Engineer: The target is a Coat F domain-containing protein from Thermoanaerobacteraceae.

Target sequence: MMVQIAISEMEKLQLRHHLGIEQVRAKKLAGYAEQVRDPALKNLLNQMNQVSQQHIGTLQSLLGQAGIPQSPATHF

Starting antibody Fv, numbered sequentially along each chain: VH: QVQLKESGPGLVAPSQSLSITCTVSGFSITFRNINWVRQPPEKGLEWLGMIRGERYTYYNSALKSRLSITKDNSKSQVFLKMNSLQTDDTARYYCAMDNAGLGMKYWGQGTLVTVSA VL: NIMMTQSPSSLAVSAGEKVTMSCKSSQSLLDDYDDDLLLAWYQQKPGQSPKLLIYWASRRASGVPDRFTGSGSGTDFTLTINSVQTEDLAVYYCHQDKGAPTFGGGTKLEIK

The two are predicted to dock like this:
Amino acid sequence: MMVQIAISEMEKLQLRHHLGIEQVRAKKLAGYAEQVRDPALKNLLNQMNQVSQQHIGTLQSLLGQAGIPQSPATHF
Amino acid sequence: QVQLKESGPGLVAPSQSLSITCTVSGFSITFRNINWVRQPPEKGLEWLGMIRGERYTYYNSALKSRLSITKDNSKSQVFLKMNSLQTDDTARYYCAMDNAGLGMKYWGQGTLVTVSA
Amino acid sequence: NIMMTQSPSSLAVSAGEKVTMSCKSSQSLLDDYDDDLLLAWYQQKPGQSPKLLIYWASRRASGVPDRFTGSGSGTDFTLTINSVQTEDLAVYYCHQDKGAPTFGGGTKLEIK
């Protein structure tokens, strides 16, 4: 049974804000990884990016359970 | 080394459904965006849709009613289904993996699908 | 949807010449959360898959020669090839992912 989470308007704003932060973080980590040459540092940045992508997925799931529309672009 | 490869039916009759598989090797697709893009002969690129993360799908609005994108993370495969094909759906179909908002860095070679009566 | 308009549709130049091509979007491509422009350029050589050249309007992807330069702001973007090589024969596409992703119509570059 899919349960729609009842959350306050302040909690909705906080979720959207954190999603935006994580999306920027993931984008920047990918950009840094593209630029660096050191293989160990590149691998670390890619691992951090993977964690950021997991956080994005979790936030998107919570917003979806709260009935909040989501975008296909890098904003989500 | 990341590689994507599309596998499709080649020839399809009008009004039938298209099923294409994108197989990804050298990288986990679990938390990545996989895009589908097509290109009719001698024409430009058209984005069809994508699947992000576990199951969040987004479609080209003009084609949304005919498209379905799914994935199997354990097999590293992404699937495109398109219903009600017409001759103007003849195109080379690509899968491509984006790089977290930096654009689509990895592309398959594409598979030609011809829709002919 | 954000419309992407490329011009010219085709052009021909001699090797060594400088080439510029234009991409215009119907809406600003500035990211809502930072100063990045969500515009990419792709190169597609005959018989090949597209290859990412430029991301964030001006950043070269790994392995892309520095003769390729992207620039622009807001809705107006330019790809420049400073000294065209024979292997640069291709169709060039701009692409945005600020909204639902869309491509421009392409600019075909021929070498005389």

All structures and binding effects here are computed predictions, not measurements.

Does VH Phe31Asp make this a better or a worse binder?

Analyst: Neither; it is predicted to stay comparable, so the starting design remains the running best. In CDR-H1, aspartate lies against target Gln53 and Gln54 just as phenylalanine does, suggesting that these polar neighbours do not need an aromatic ring.

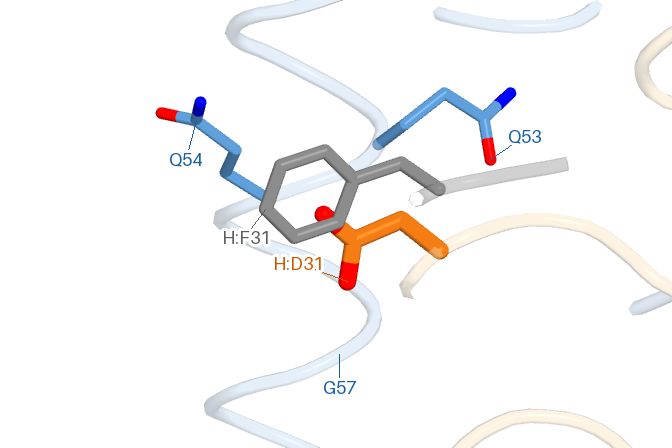
VH Phe31Asp beside target Gln53, Gln54 and Gly57, with the old side chain gray, the new one orange and target residues blue. Dashes in these pictures mark polar contacts in a single prediction; the description keeps to bonds found in a majority of the models.

Engineer: Is VH Gly53Asn predicted to raise, lower or preserve binding?

Analyst: Raise it, and this candidate becomes the running best. The CDR-H2 glycine has no steady contact, and asparagine only grazes target Gln60. However, VH Arg52 gains hydrogen bonds to target Gln60 and the Gln53 backbone, and VH Arg55 reaches target Gly64. The benefit may come from repositioning the loop.

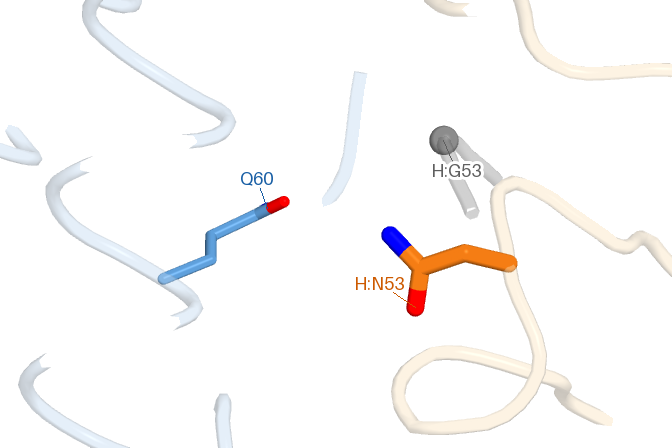
VH Gly53Asn near target Gln60, with the old binder laid onto the new pose.

Engineer: Is the candidate with VH Asn33Pro, Arg55Met and Gly101Ser worse at binding than the running best?

Analyst: No, it is predicted to be better, and all three carry forward. Proline in CDR-H1 rests on target Phe76, which asparagine only brushes. Methionine extends arginine's contact with target Gly64 to Ser61 and Gln65, and serine in CDR-H3 settles against target Lys27. VH Asn53 also now hydrogen-bonds to target Ser61 and the Gly57 backbone. No single substitution can take the credit.

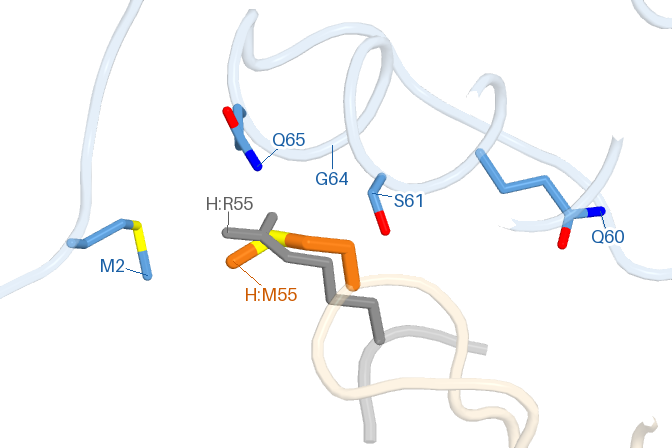
VH Arg55Met with target Met2, Gln60, Ser61, Gly64 and Gln65.

Engineer: Will the target be bound less tightly after VH Asn53Asp and VL Ser62Ala?

Analyst: Yes, less tightly in the prediction, so both are dropped. Aspartate loses asparagine's two hydrogen bonds, to target Gly57 and Ser61, while VL position 62 keeps its backbone bond to target Glu34. The likelier cause is thus aspartate, which lacks the amide's hydrogen donor, though the pair is not separated.

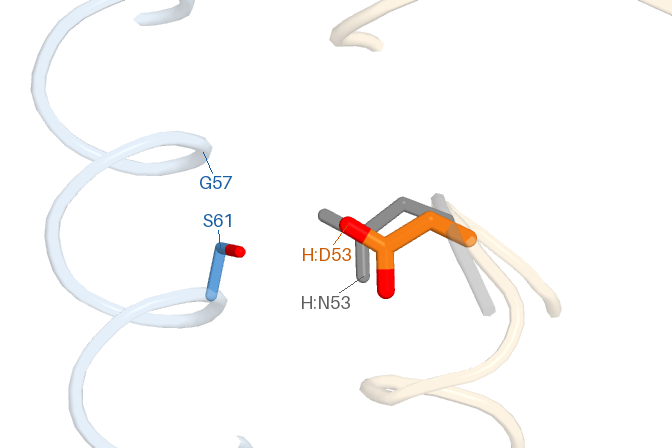
VH Asn53Asp with target Gly57 and Ser61.

Engineer: With VH Tyr58Arg, is binding tightened or loosened?

Analyst: Seemingly neither in the model, and the running best stands. This CDR-H2 arginine keeps tyrosine's hydrogen bond to the target Gln70 backbone but trades packing against Gln70 and Pro72 for Phe76. Hydrogen bonds gained and lost elsewhere may roughly cancel.

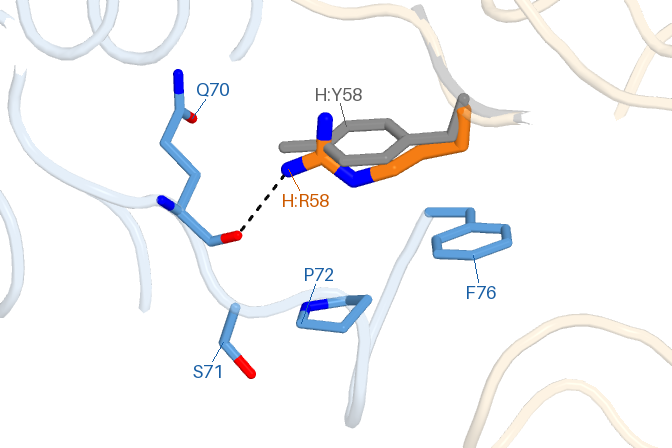
VH Tyr58Arg with target Gln70, Ser71, Pro72 and Phe76.

Engineer: Does VH Tyr58His give a better or a worse binder?

Analyst: A better one by prediction, and it becomes the running best. Histidine gives up the bond to the target Gln70 backbone and lies against Ser71 and Pro72. A smaller ring may fit this target loop more comfortably, but the contacts alone do not explain the gain.

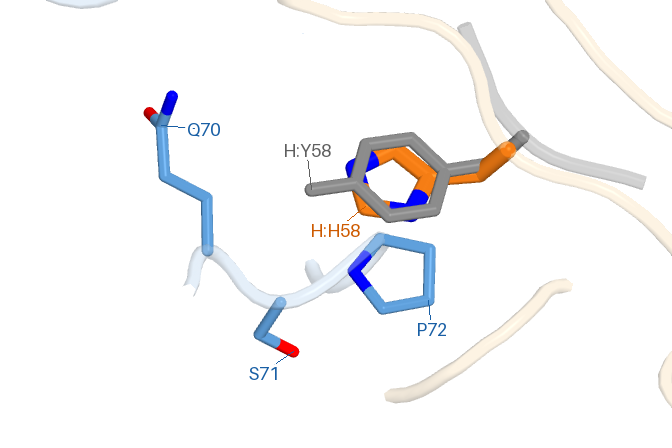
VH Tyr58His with target Gln70, Ser71 and Pro72.

Engineer: Does VL Lys98Phe raise, lower or preserve predicted binding?

Analyst: It preserves it, and lysine stays. The CDR-L3 lysine makes a backbone-to-backbone hydrogen bond with target Thr74; phenylalanine instead bonds through its backbone to target His75 and leans on it. Contacts around target Phe76 also shift, with no apparent net benefit.

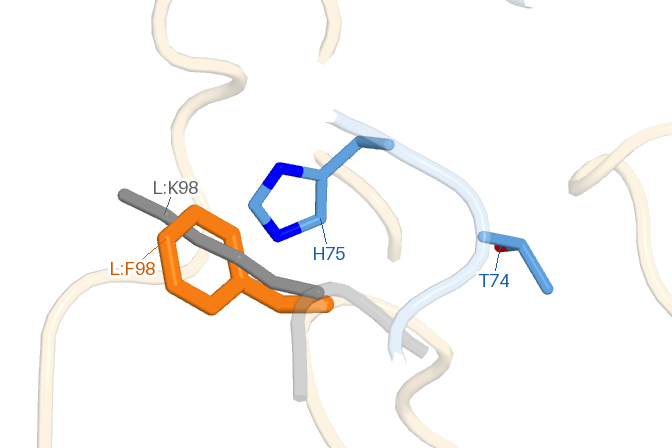
VL Lys98Phe with target Thr74 and His75.

Engineer: Is the candidate with VH Tyr56Thr, VH Asp98Met and VL Asp34Val a worse binder than the running best?

Analyst: Yes, it is predicted to be far worse, and is discarded. It has no reliable modelled pose, so only the old contacts can be described. VH Tyr56 lies against target Gln60 and Gln70 and bonds to the Ser71 backbone, VH Asp98 touches target Phe76, and VL Asp34 forms salt bridges with target Lys27 and Lys28. Losing the ring or the charge pairing could each be costly, but the blame cannot be divided.

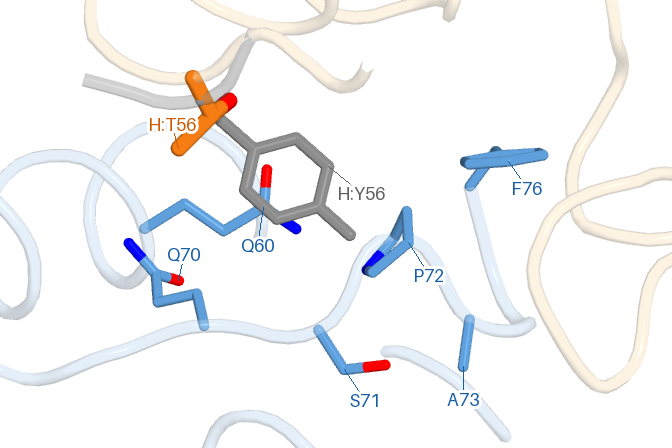
VH Tyr56Thr laid onto the earlier design's pose, with target Gln60, Gln70, Ser71, Pro72, Ala73 and Phe76.

Engineer: Will the target be held less tightly after VH Pro33Ile and VL Asp97Arg?

Analyst: No, the prediction is more tightly, and both join the running best. Isoleucine loses proline's contact with target Phe76. In CDR-L3, where aspartate only skims the target's terminal loop, arginine hydrogen-bonds to the Pro72 backbone and, through its own backbone, to Thr74. VH Met50 and VL Ala100 also close onto target Pro72. Arginine's long reach to the backbone is a plausible reason, although its effect is not isolated.

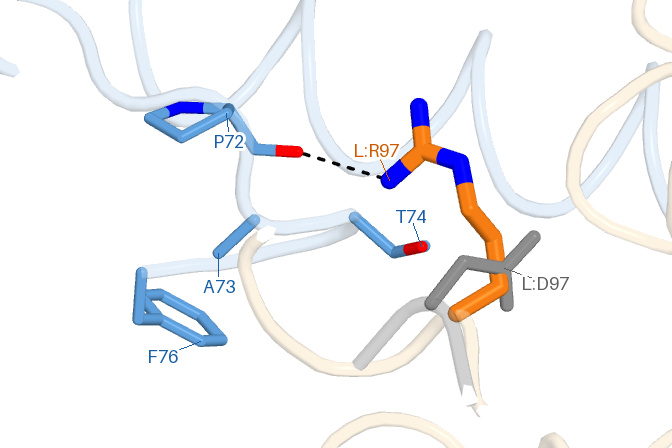
VL Asp97Arg with target Pro72, Ala73, Thr74 and Phe76.

Engineer: Does VH Tyr56Ser tighten or loosen binding?

Analyst: It loosens it greatly, going by the prediction, so tyrosine stays. Serine bonds to target Gln60 and touches Phe76, but loses tyrosine's hold on Gln70 and the Ser71 backbone. VH Asn53 loses both its hydrogen bonds too. The large ring probably braces CDR-H2 between the target's helix and loop, which would also fit the result for the threonine-containing candidate.

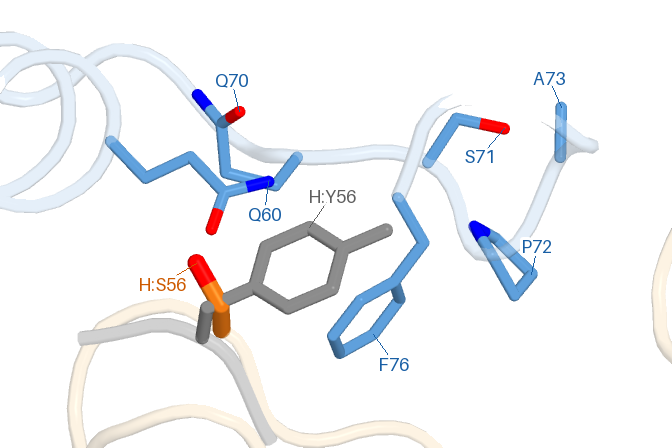
VH Tyr56Ser with target Gln60, Gln70, Ser71, Pro72, Ala73 and Phe76.

Engineer: Do VH Arg32Tyr and Arg52Ser make a better or a worse binder?

Analyst: A much worse one in the prediction, and neither is kept. At CDR-H1 position 32, contact moves from target Gln53 to Gln50. VH Arg52 hydrogen-bonds to target Gln53 and Gln60 and lies along Ile56, whereas serine scarcely reaches Gln60. That looks like the larger loss, though this pair alone cannot establish it.

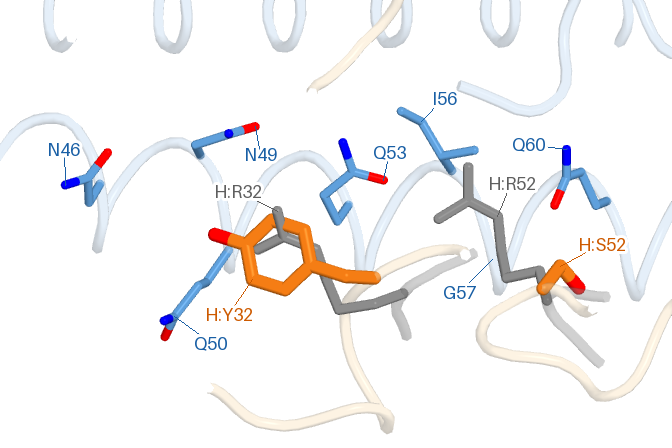
VH Arg32Tyr and Arg52Ser with target Asn46, Asn49, Gln50, Gln53, Ile56, Gly57 and Gln60.

Engineer: Is VH Arg52Ser alone expected to raise, lower or preserve binding?

Analyst: Lower it sharply, so the running best is unchanged and this substitution suffices for a large loss. Arginine's contacts again dwindle to a faint touch on target Gln60, and VH Asn53 loses its bonds to target Gly57 and Ser61. Serine seems too short to bridge the two glutamines and support the neighbouring bonds.

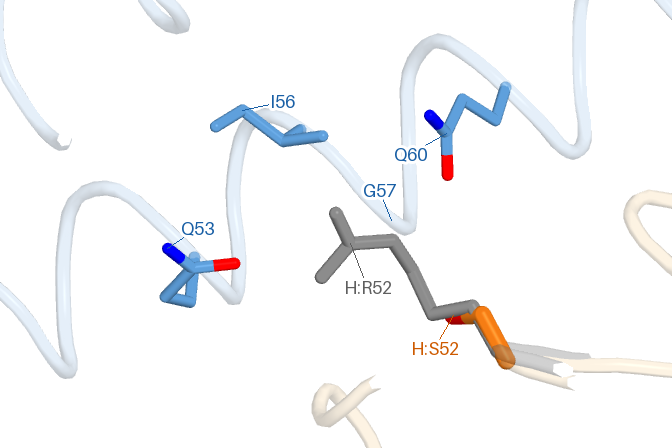
VH Arg52Ser with target Gln53, Ile56, Gly57 and Gln60.

Engineer: Is the candidate with VH Arg52Gln, VH His58Tyr and VL Arg97Asp worse at binding than the running best?

Analyst: Yes, far worse by prediction, and it is set aside. Glutamine keeps the bond to target Gln60 but misses Gln53 and Ile56, and VH Asn53 again loses its bonds. Tyrosine still covers target Ser71 and Pro72, while aspartate forfeits VL Arg97's bonds to target Pro72 and Thr74. This fits a need for arginine's reach at VH position 52, but the two reversions may contribute.

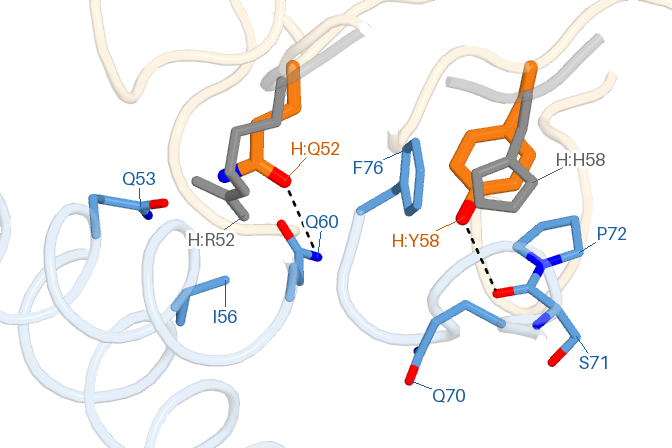
VH His58Tyr and Arg52Gln with target Gln53, Ile56, Gln60, Gln70, Ser71, Pro72 and Phe76.

Engineer: Will the target be bound less tightly after VH Met55Arg, His58Tyr and Ser101Tyr?

Analyst: No, about equally tightly in the model, and none is adopted. Arginine retains contact with target Ser61 and Gly64 and adds Gln65, but loses methionine's backbone bond to Gln70. VH Tyr58 adds bonds to the target Gln70 and Ser71 backbone, and VH Tyr101 keeps serine's contact with target Thr74 while bonding to Gln23. The extra contacts bring no net gain, though opposing effects could be hidden.

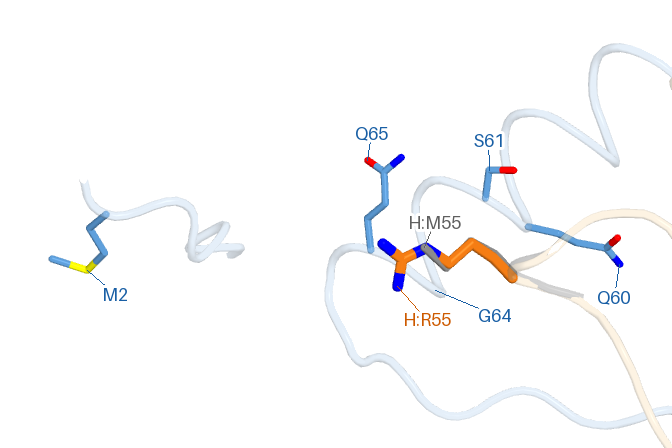
VH Met55Arg with target Met2, Gln60, Ser61, Gly64 and Gln65.

Engineer: With VH Asn99Ser, VL Asp31His and VL Gly99Phe, is binding tightened or loosened?

Analyst: Loosened, by the look of the prediction, so all three are dropped. Position 99 in each chain barely meets the target before or after. In CDR-L1, aspartate has a salt bridge to target Lys27 and a hydrogen bond to His75, whereas histidine merely rests against Lys27. Losing that negative charge is the likeliest explanation, though it is not tested alone.

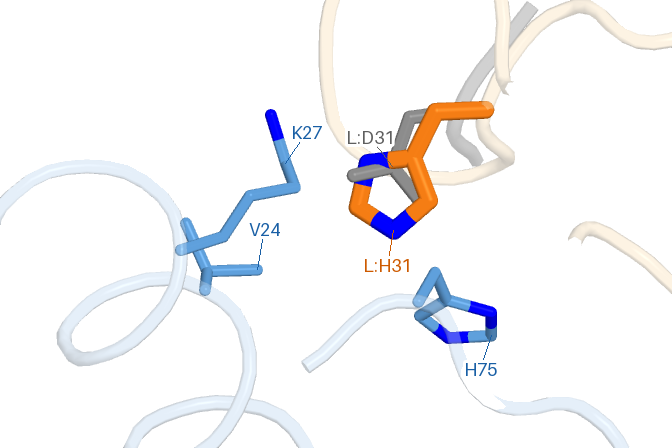
VL Asp31His with target Val24, Lys27 and His75.

Engineer: Do VH Phe27Trp and Met55Tyr turn this into a better or a worse binder?

Analyst: Neither; predicted binding is comparable, and the running best holds. Tryptophan in CDR-H1 loses phenylalanine's contact with target Gln50. Tyrosine keeps methionine's contacts, adds target Met2 and Gln65, and bonds to the Val3 backbone. VH position 55 appears to accommodate quite different large side chains.

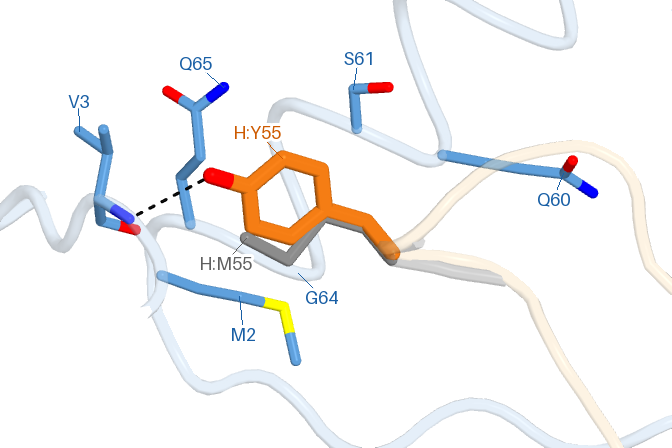
VH Met55Tyr with target Met2, Val3, Gln60, Ser61, Gly64 and Gln65.

Engineer: Does VH Phe27Ser raise, lower or preserve binding?

Analyst: It is predicted to preserve it, and is not carried forward. Serine also loses the contact with target Gln50, while VH Asn99 gains a hydrogen bond to target Glu34. The Gln50 contact seems dispensable.

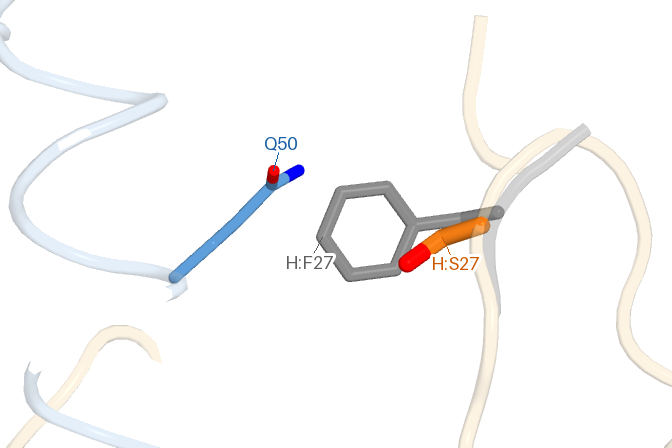
VH Phe27Ser with target Gln50.

Engineer: Which design is best overall?

Analyst: The one that differs from the start by VH Asn33Ile, Gly53Asn, Arg55Met, Tyr58His and Gly101Ser, and VL Asp97Arg. It is predicted to bind far better than the starting design, with a confidently modelled interface.

Final sequence: VH: QVQLKESGPGLVAPSQSLSITCTVSGFSITFRIINWVRQPPEKGLEWLGMIRNEMYTHYNSALKSRLSITKDNSKSQVFLKMNSLQTDDTARYYCAMDNASLGMKYWGQGTLVTVSA VL: NIMMTQSPSSLAVSAGEKVTMSCKSSQSLLDDYDDDLLLAWYQQKPGQSPKLLIYWASRRASGVPDRFTGSGSGTDFTLTINSVQTEDLAVYYCHQRKGAPTFGGGTKLEIK

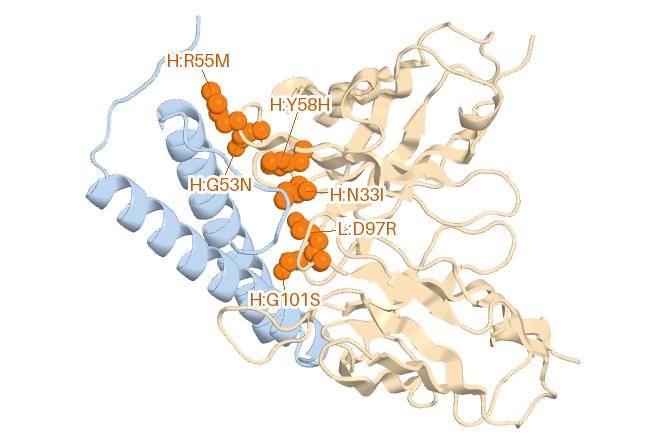
The whole final complex, with the target pale blue, the binder pale orange and side chains that differ from the start as orange spheres.

Engineer: What does this target want from a binder?

Analyst: The predictions favor a CDR-H2 with a long hydrogen-bond donor, VH Arg52, spanning target Gln53 and Gln60; a neutral amide, VH Asn53, at target Gly57 and Ser61; and a large ring, VH Tyr56, linking target Gln60 to Gln70 and Ser71. Along the target's terminal loop they favor VH His58 against Pro72 and probably VL Arg97 reaching its backbone.

They also favor keeping charges paired: VL Asp31 and Asp34, alongside Asp36, at target Lys27 and Lys28, although that evidence comes from combined substitutions. VH Lys105 pairs with target Glu34 in the model but is untested.

VH positions 27, 31 and 55 and VL position 98 look tolerant. The predictions argue against shortening VH Arg52 or Tyr56, and more tentatively against an acid at VH position 53 or removing the CDR-L1 acids. Extra contacts alone do not reliably improve predicted binding.